Client: The target is a bacterial helix-turn-helix domain-containing protein.

Target sequence: MNRLLTVDEVATWLQVKPRTIYQWVHEGYIPVIKLGTLVRFDQASVLAWVKKRETPGRTRKQPEFDLS

Starting minibinder: GEERRSKVVFRLPDGTEVFVPLSARREPGRPPPVQIIILVERPRPGGRIEEEGLLFTSFDDARAHLLSVGVPAAALRPVRDFQAWAEQ

Co-folded model of the target and the binder:
Amino acid sequence: MNRLLTVDEVATWLQVKPRTIYQWVHEGYIPVIKLGTLVRFDQASVLAWVKKRETPGRTRKQPEFDLS
Amino acid sequence: GEERRSKVVFRLPDGTEVFVPLSARREPGRPPPVQIIILVERPRPGGRIEEEGLLFTSFDDARAHLLSVGVPAAALRPVRDFQAWAEQ
Repeated sequence: MNRLLTVDEVATWLQVKPRTIYQWVHEGYIPVIKLGTLVRFDQASVLAWVKKRETPGRTRKQPEFDLS
Repeated sequence: GEERRSKVVFRLPDGTEVFVPLSARREPGRPPPVQIIILVERPRPGGRIEEEGLLFTSFDDARAHLLSVGVPAAALRPVRDFQAWAEQ
């Protein structure tokens, strides 16, 4: 059973200040669950959101060998 | 439609900081939905910061909360000015 995360828990998880999480909620940037005046998060939704921001690492090409 | 963003910060004598990010996109004939976060950060013994964030969907409720946490009524002018702009 997945419990919802608080702002403090998400902030600790993502290594940002709680104010940053509230700013992201205000901007509509981070997926959020609004329960009246309370703000909560589904961990899987936040993880998916984080993964969309991943820049893939550069792949080094193998040298091409001339076999002629 | 015109968009406006601002950030209002109130600092209380006890060291409490109240942070109110404000933004809306104004469309003719369509008032924007009201979503106001009020973040209160209180210094606590041991250097910890206790934080409380609440979401409001009306300016009246947001102003009432600001008063309840110790923001003086005179300091609410930036919020009142933002509301007046948003509702034009």

Consultant: Every structure and binding outcome here is a computational estimate, and none has been measured.

Client: The first trial makes Gln35Tyr and Glu51Phe in the binder. What happens?

Consultant: The modelled interaction gets weaker, and the binder cannot be placed reliably. Gln35 hydrogen-bonds to target Lys34, and Glu51 to target Tyr22. Aromatic replacements may disrupt those bonds, even though Phe51 removes a negative charge near target Asp8.

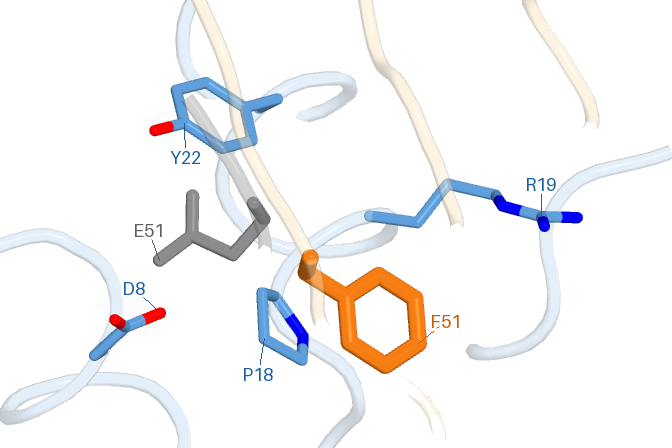
Glu51Phe near target Asp8, Pro18, Arg19 and Tyr22, with the old side chain gray, the new one orange and target residues blue. Dashes in these pictures mark polar contacts in a single prediction; the text counts only contacts that most of the models share.

Client: What about Ile37Val, Glu41Asp and Leu54Met?

Consultant: That variant ranks lower, with an uncertain pose. In the starting binder, Ile37 rests against target Tyr22, Val25 and His26, Glu41 forms a salt bridge with target Arg19, and Leu54 touches target Thr37. The shorter valine and aspartate may fall short of their partners.

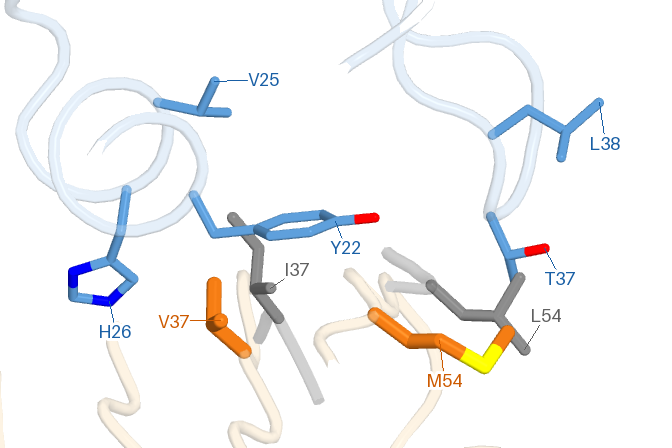
Ile37Val and Leu54Met with target Tyr22, Val25, His26, Thr37 and Leu38.

Client: And Glu17Lys alone?

Consultant: It is expected to reduce affinity, and no dependable complex emerges. Binder Glu17 pairs with the positive target Arg19, so lysine probably turns attraction into repulsion.

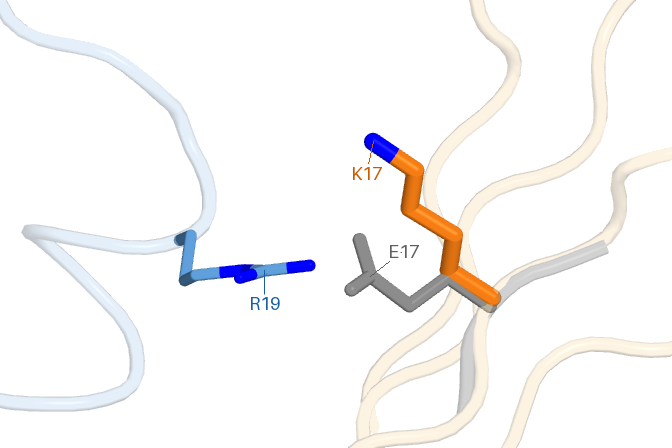
Glu17Lys beside target Arg19, laid onto the earlier pose.

Client: How does Phe19Pro fare?

Consultant: It is predicted to bind more weakly, without a clear placement. Binder Phe19 lies against target Arg19. Proline removes that ring and a backbone NH, which may unsettle the binder's second strand.

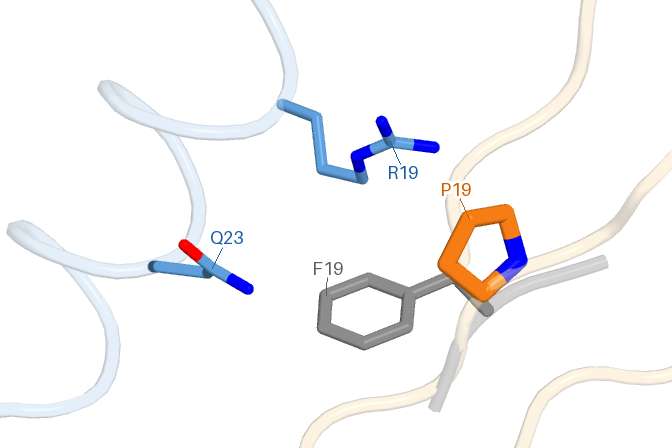
Phe19Pro near target Arg19 and Gln23.

Client: Suppose we combine Phe19Met, Glu41Ala and Glu52Met.

Consultant: The design ranks lower, and its arrangement is unresolved. It gives up both the ring and a salt bridge at target Arg19, a plausible cost. Binder Glu52 only grazes target Tyr22, and its share is unknown.

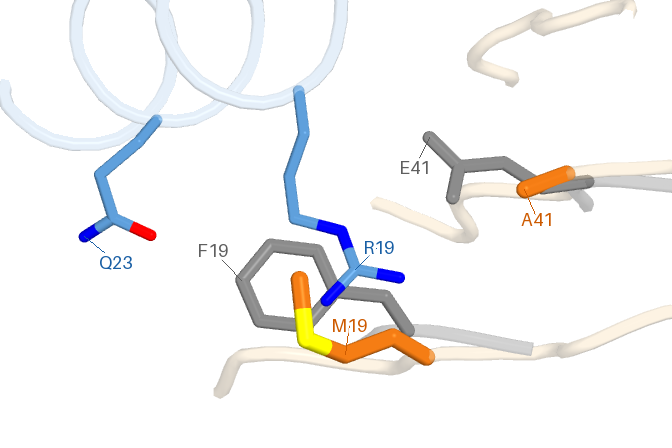
Phe19Met and Glu41Ala near target Arg19 and Gln23, laid onto the earlier pose.

Client: What does Leu22Pro do?

Consultant: It weakens the modelled interaction and leaves the pose in doubt. Binder Leu22 hardly reaches target His26, so lost contact explains little. Proline may distort the strand instead.

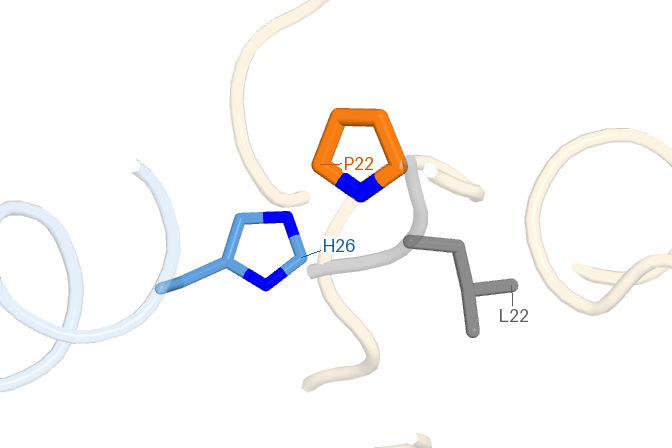
Leu22Pro near target His26, laid onto the earlier pose.

Client: Next come Phe19Gly, Leu22Ile and Leu55Tyr.

Consultant: Predicted binding is weaker, with no trustworthy pose. Glycine strips away the ring beside target Arg19. Binder Leu55 nestles against target Lys34 and Thr37 and shares a backbone hydrogen bond with the latter, an arrangement tyrosine might crowd. The edits' effects cannot be separated.

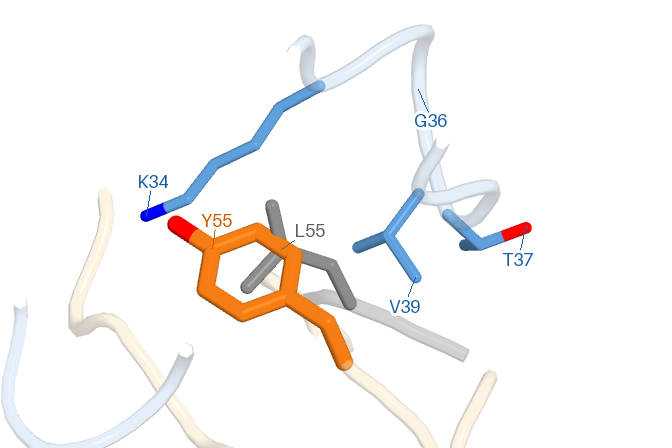
Leu55Tyr with target Lys34, Gly36, Thr37 and Val39.

Client: And Leu55Met by itself?

Consultant: This ranks lower, again without a settled placement. Methionine is hydrophobic too, but its flexible, unbranched chain may fit target Lys34 and Thr37 less well.

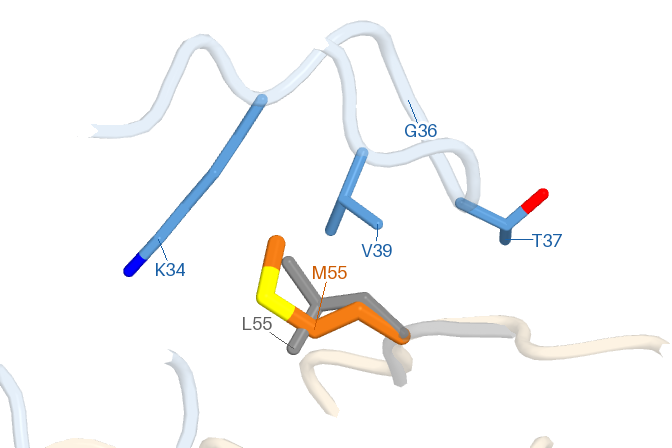
Leu55Met with target Lys34, Gly36, Thr37 and Val39.

Client: What of Gln35Tyr, Leu54Val and Leu55Val?

Consultant: Together they are expected to reduce affinity, and the complex is poorly defined. Both binder leucines touch target Thr37, which valines may reach less easily, while Gln35's hydrogen bond to target Lys34 is also at risk.

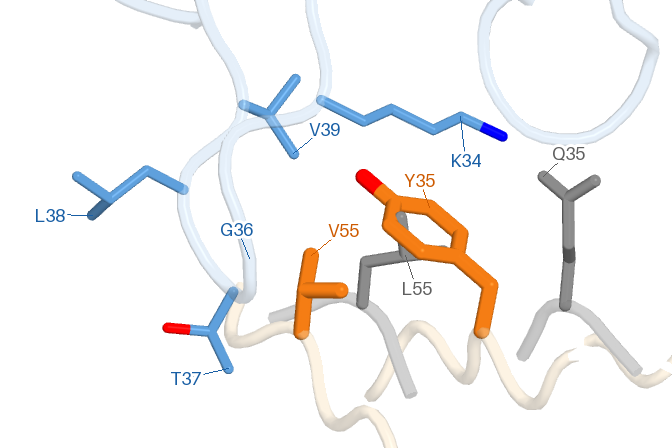
Leu55Val and Gln35Tyr with target Lys34, Gly36, Thr37, Leu38 and Val39.

Client: How about Glu50Val?

Consultant: The modelled interaction gets much stronger, making this the current lead. Binder Glu50 has no consistent partner, whereas valine, which suits strands, meets the nonpolar ring of target Pro18. Binder Glu51 leaves Pro18 and the like-charged target Asp8, binder Glu52 gains a salt bridge to target Arg40, and binder Arg5 settles against target His26. The benefit probably reflects both the new hydrophobic contact and this rearrangement.

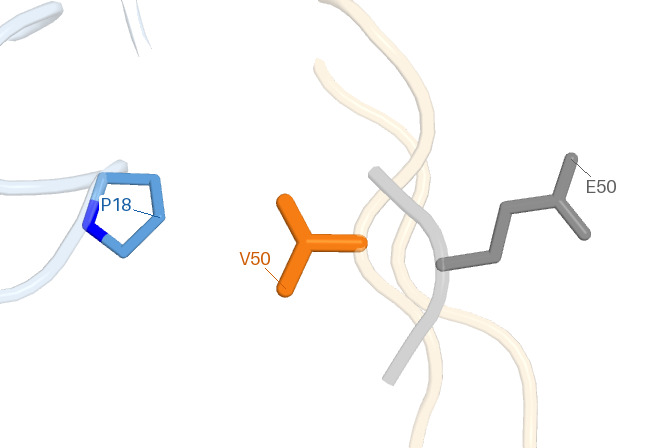
Glu50Val beside target Pro18.

Client: What does Leu22Pro do on this background?

Consultant: It ranks far below the current lead, and the binder has no reliable position. With so little contact to lose at target His26, backbone strain is again the likelier cause.

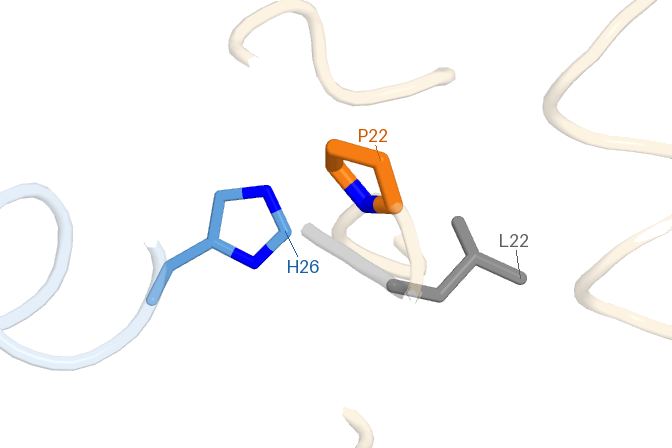
Leu22Pro near target His26, laid onto the current lead's pose.

Client: And Leu55Met, with Val50 present?

Consultant: It is predicted to bind more weakly. Binder Leu55 now touches target Lys34, Thr37 and Val39. Methionine keeps the backbone bond but loses the packing against Thr37. Binder Arg5 and Ile37 also lose packing against target His26 and Val25, respectively, which a new bond from binder Gln35 to the His26 backbone apparently cannot offset.

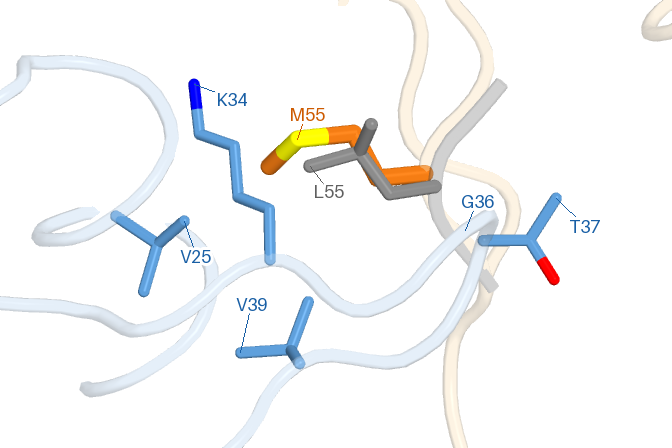
Leu55Met with target Val25, Lys34, Gly36, Thr37 and Val39.

Client: Now take Arg5Leu, Phe19His and Leu55Ala.

Consultant: The combination ranks higher and becomes the current lead. Binder Leu5 trades arginine's hydrogen bond to the target His26 backbone for contact spanning His26 and Glu27, and binder Gln35 gains a bond to the target Val25 backbone. However, binder His19 only brushes target Arg19, and Ala55 loses packing against target Thr37 and Val39 while keeping its backbone bond. No one edit can be credited.

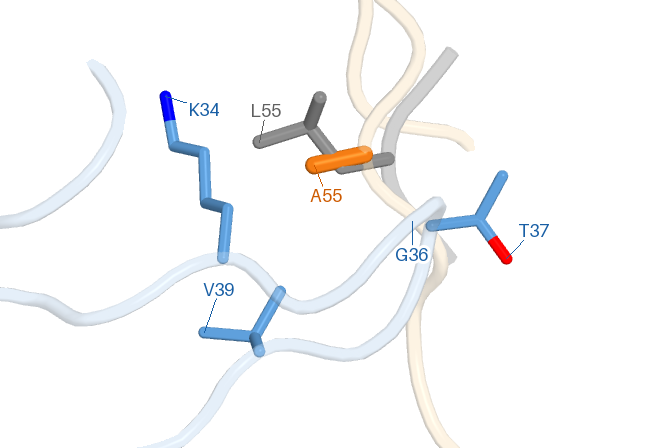
Leu55Ala with target Lys34, Gly36, Thr37 and Val39.

Client: What follows from Leu5Arg with Gln35Glu?

Consultant: Predicted affinity drops sharply. Binder Glu35 forms a salt bridge with target Lys34, but cannot donate glutamine's hydrogen bond to the target Val25 backbone. Binder Arg5 regains its bond to target His26 and loses contact with target Glu27. Either loss could matter, though the contacts hardly explain so large a fall.

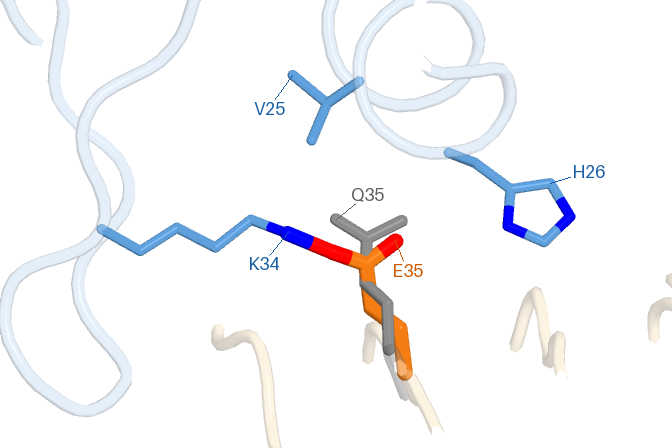
Gln35Glu with target Val25, His26 and Lys34.

Client: And Leu54Ile with Ala55Arg?

Consultant: The modelled interaction gets much weaker. Binder Ile54 still touches target Thr37. Arg55 adds packing and a bond to the target Gly36 backbone, but brings positive charge close to target Lys34. Repulsion may be responsible, along with binder Ile37 slipping away from target Val25 and His26.

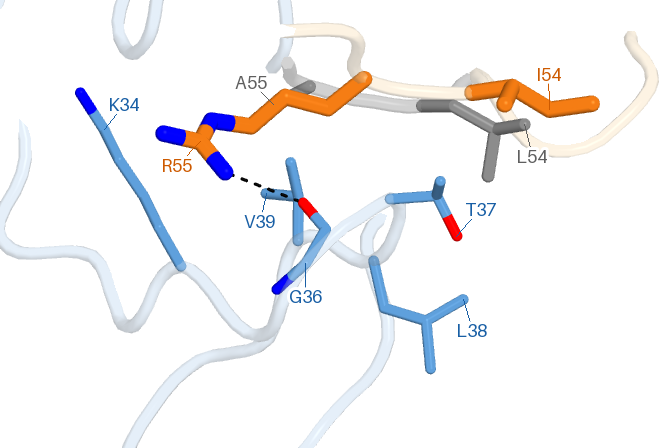
Ala55Arg and Leu54Ile with target Lys34, Gly36, Thr37, Leu38 and Val39.

Client: How do Leu5Arg, Pro21Trp and Ala55Leu fare together?

Consultant: They rank far lower, with no credible placement. In the current lead, Leu5 and Pro21 both touch target His26, and Ala55 touches target Lys34. All the replacements are larger, so crowding is possible, but the cause is unclear.

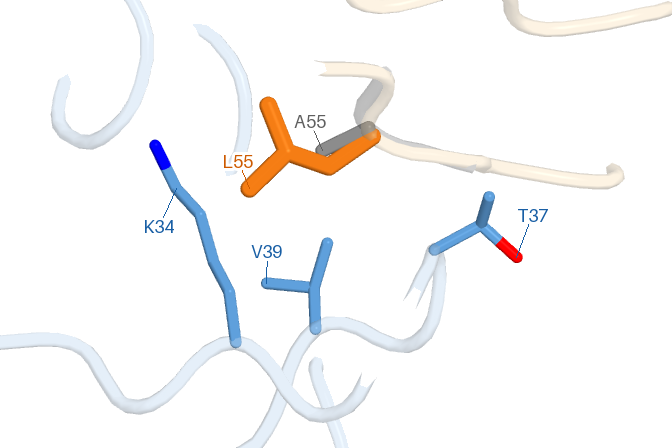
Ala55Leu near target Lys34, Thr37 and Val39, laid onto the current lead's pose.

Client: What about Pro21Trp alone?

Consultant: It is predicted to bind more tightly and becomes the current lead. Where proline touches only target His26, the broad indole lies along the target helix against Arg19, Tyr22, Gln23 and His26, and hydrogen-bonds to Gln23. That seems to outweigh binder Leu5 leaving target Glu27 and binder Gln35 losing its bond to target Val25. The previous trial's drop therefore appears to involve its other edits, alone or in combination with tryptophan.

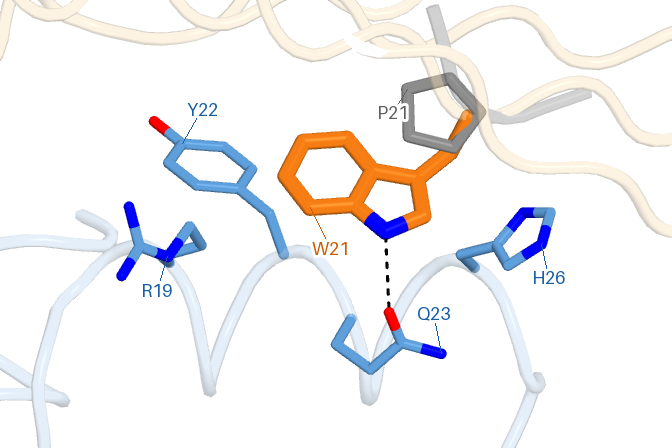
Pro21Trp with target Arg19, Tyr22, Gln23 and His26.

Client: Then Glu17Lys, Gly53Ser and Phe56Leu?

Consultant: These are expected to reduce affinity greatly, and the pose becomes unreliable. Lysine again removes a salt bridge to target Arg19. Binder Gly53 bonds through its backbone to target Tyr22, in a loop where serine may not fit, and Phe56 touches target Thr37. Any of the edits could contribute.

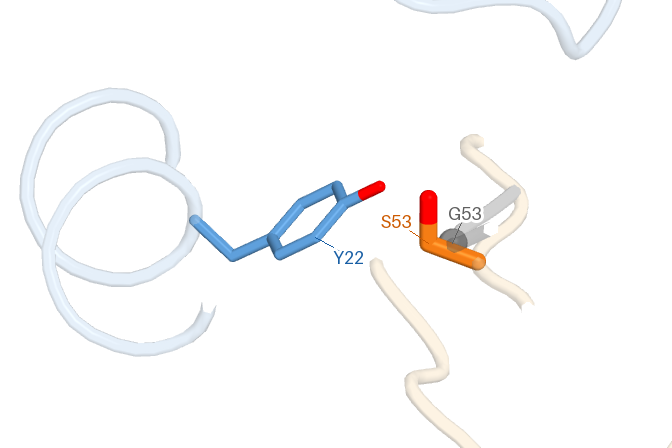
Gly53Ser near target Tyr22, laid onto the current lead's pose.

Client: And Gln35Glu with Ala55Leu?

Consultant: The pair is expected to enhance affinity and is kept. Binder Glu35 replaces a hydrogen bond to target Lys34 with a salt bridge and packing. Leu55 restores hydrophobic contact with target Lys34, Thr37 and Val39, although binder Ile37 loses touch with target His26. Both edits earlier accompanied Leu5Arg in much lower-ranked designs, which casts suspicion on Arg5. Gln35 also no longer has a bond to target Val25 to give up.

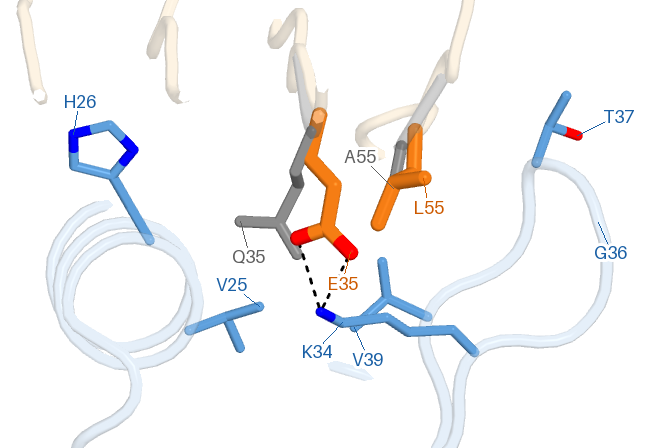
Ala55Leu and Gln35Glu with target Val25, His26, Lys34, Gly36, Thr37 and Val39.

Client: Which design is best overall?

Consultant: This last one, which ranks far above the start and has a confidently predicted interface. It carries Arg5Leu, Phe19His, Pro21Trp, Gln35Glu and Glu50Val, with Leu55 restored.

Final minibinder: GEERLSKVVFRLPDGTEVHVWLSARREPGRPPPVEIIILVERPRPGGRIVEEGLLFTSFDDARAHLLSVGVPAAALRPVRDFQAWAEQ

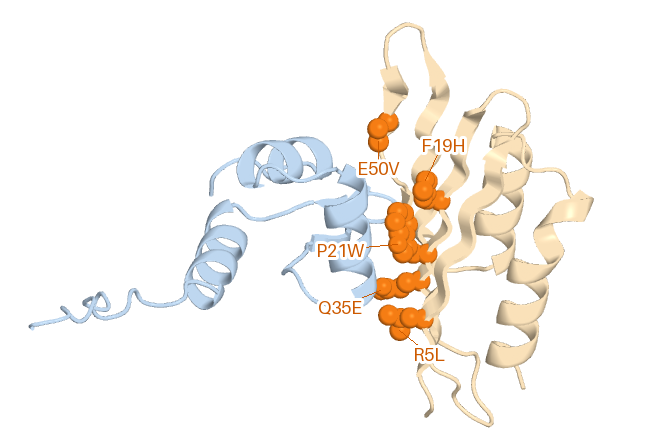
The final complex, with the target pale blue, the binder pale orange and side chains that differ from the start as orange spheres.

Client: So what does this target want from a binder?

Consultant: The predictions favor hydrophobic cover along the target helix: binder Val50 on Pro18, Trp21 across Arg19, Tyr22, Gln23 and His26, Leu39 and Ile37 around Tyr22, and Leu5 at His26. Val50 and Trp21 have the clearest support, since each helps as a single edit.

They also favor acidic partners for the target's positive residues: binder Glu17 and Glu41 for Arg19, Glu35 for Lys34, and Glu52 for Arg40. The best design keeps backbone hydrogen bonds from binder Gly53 to target Tyr22 and from binder Leu55 to target Thr37. Leucine ranks above methionine at position 55, though alanine is tolerated in one combination.

The predictions argue against lysine at binder position 17 and proline at 19 or 22. Arginine at 55 and a return to arginine at 5 also look unfavorable, with less certainty because neither appears as an edit on its own.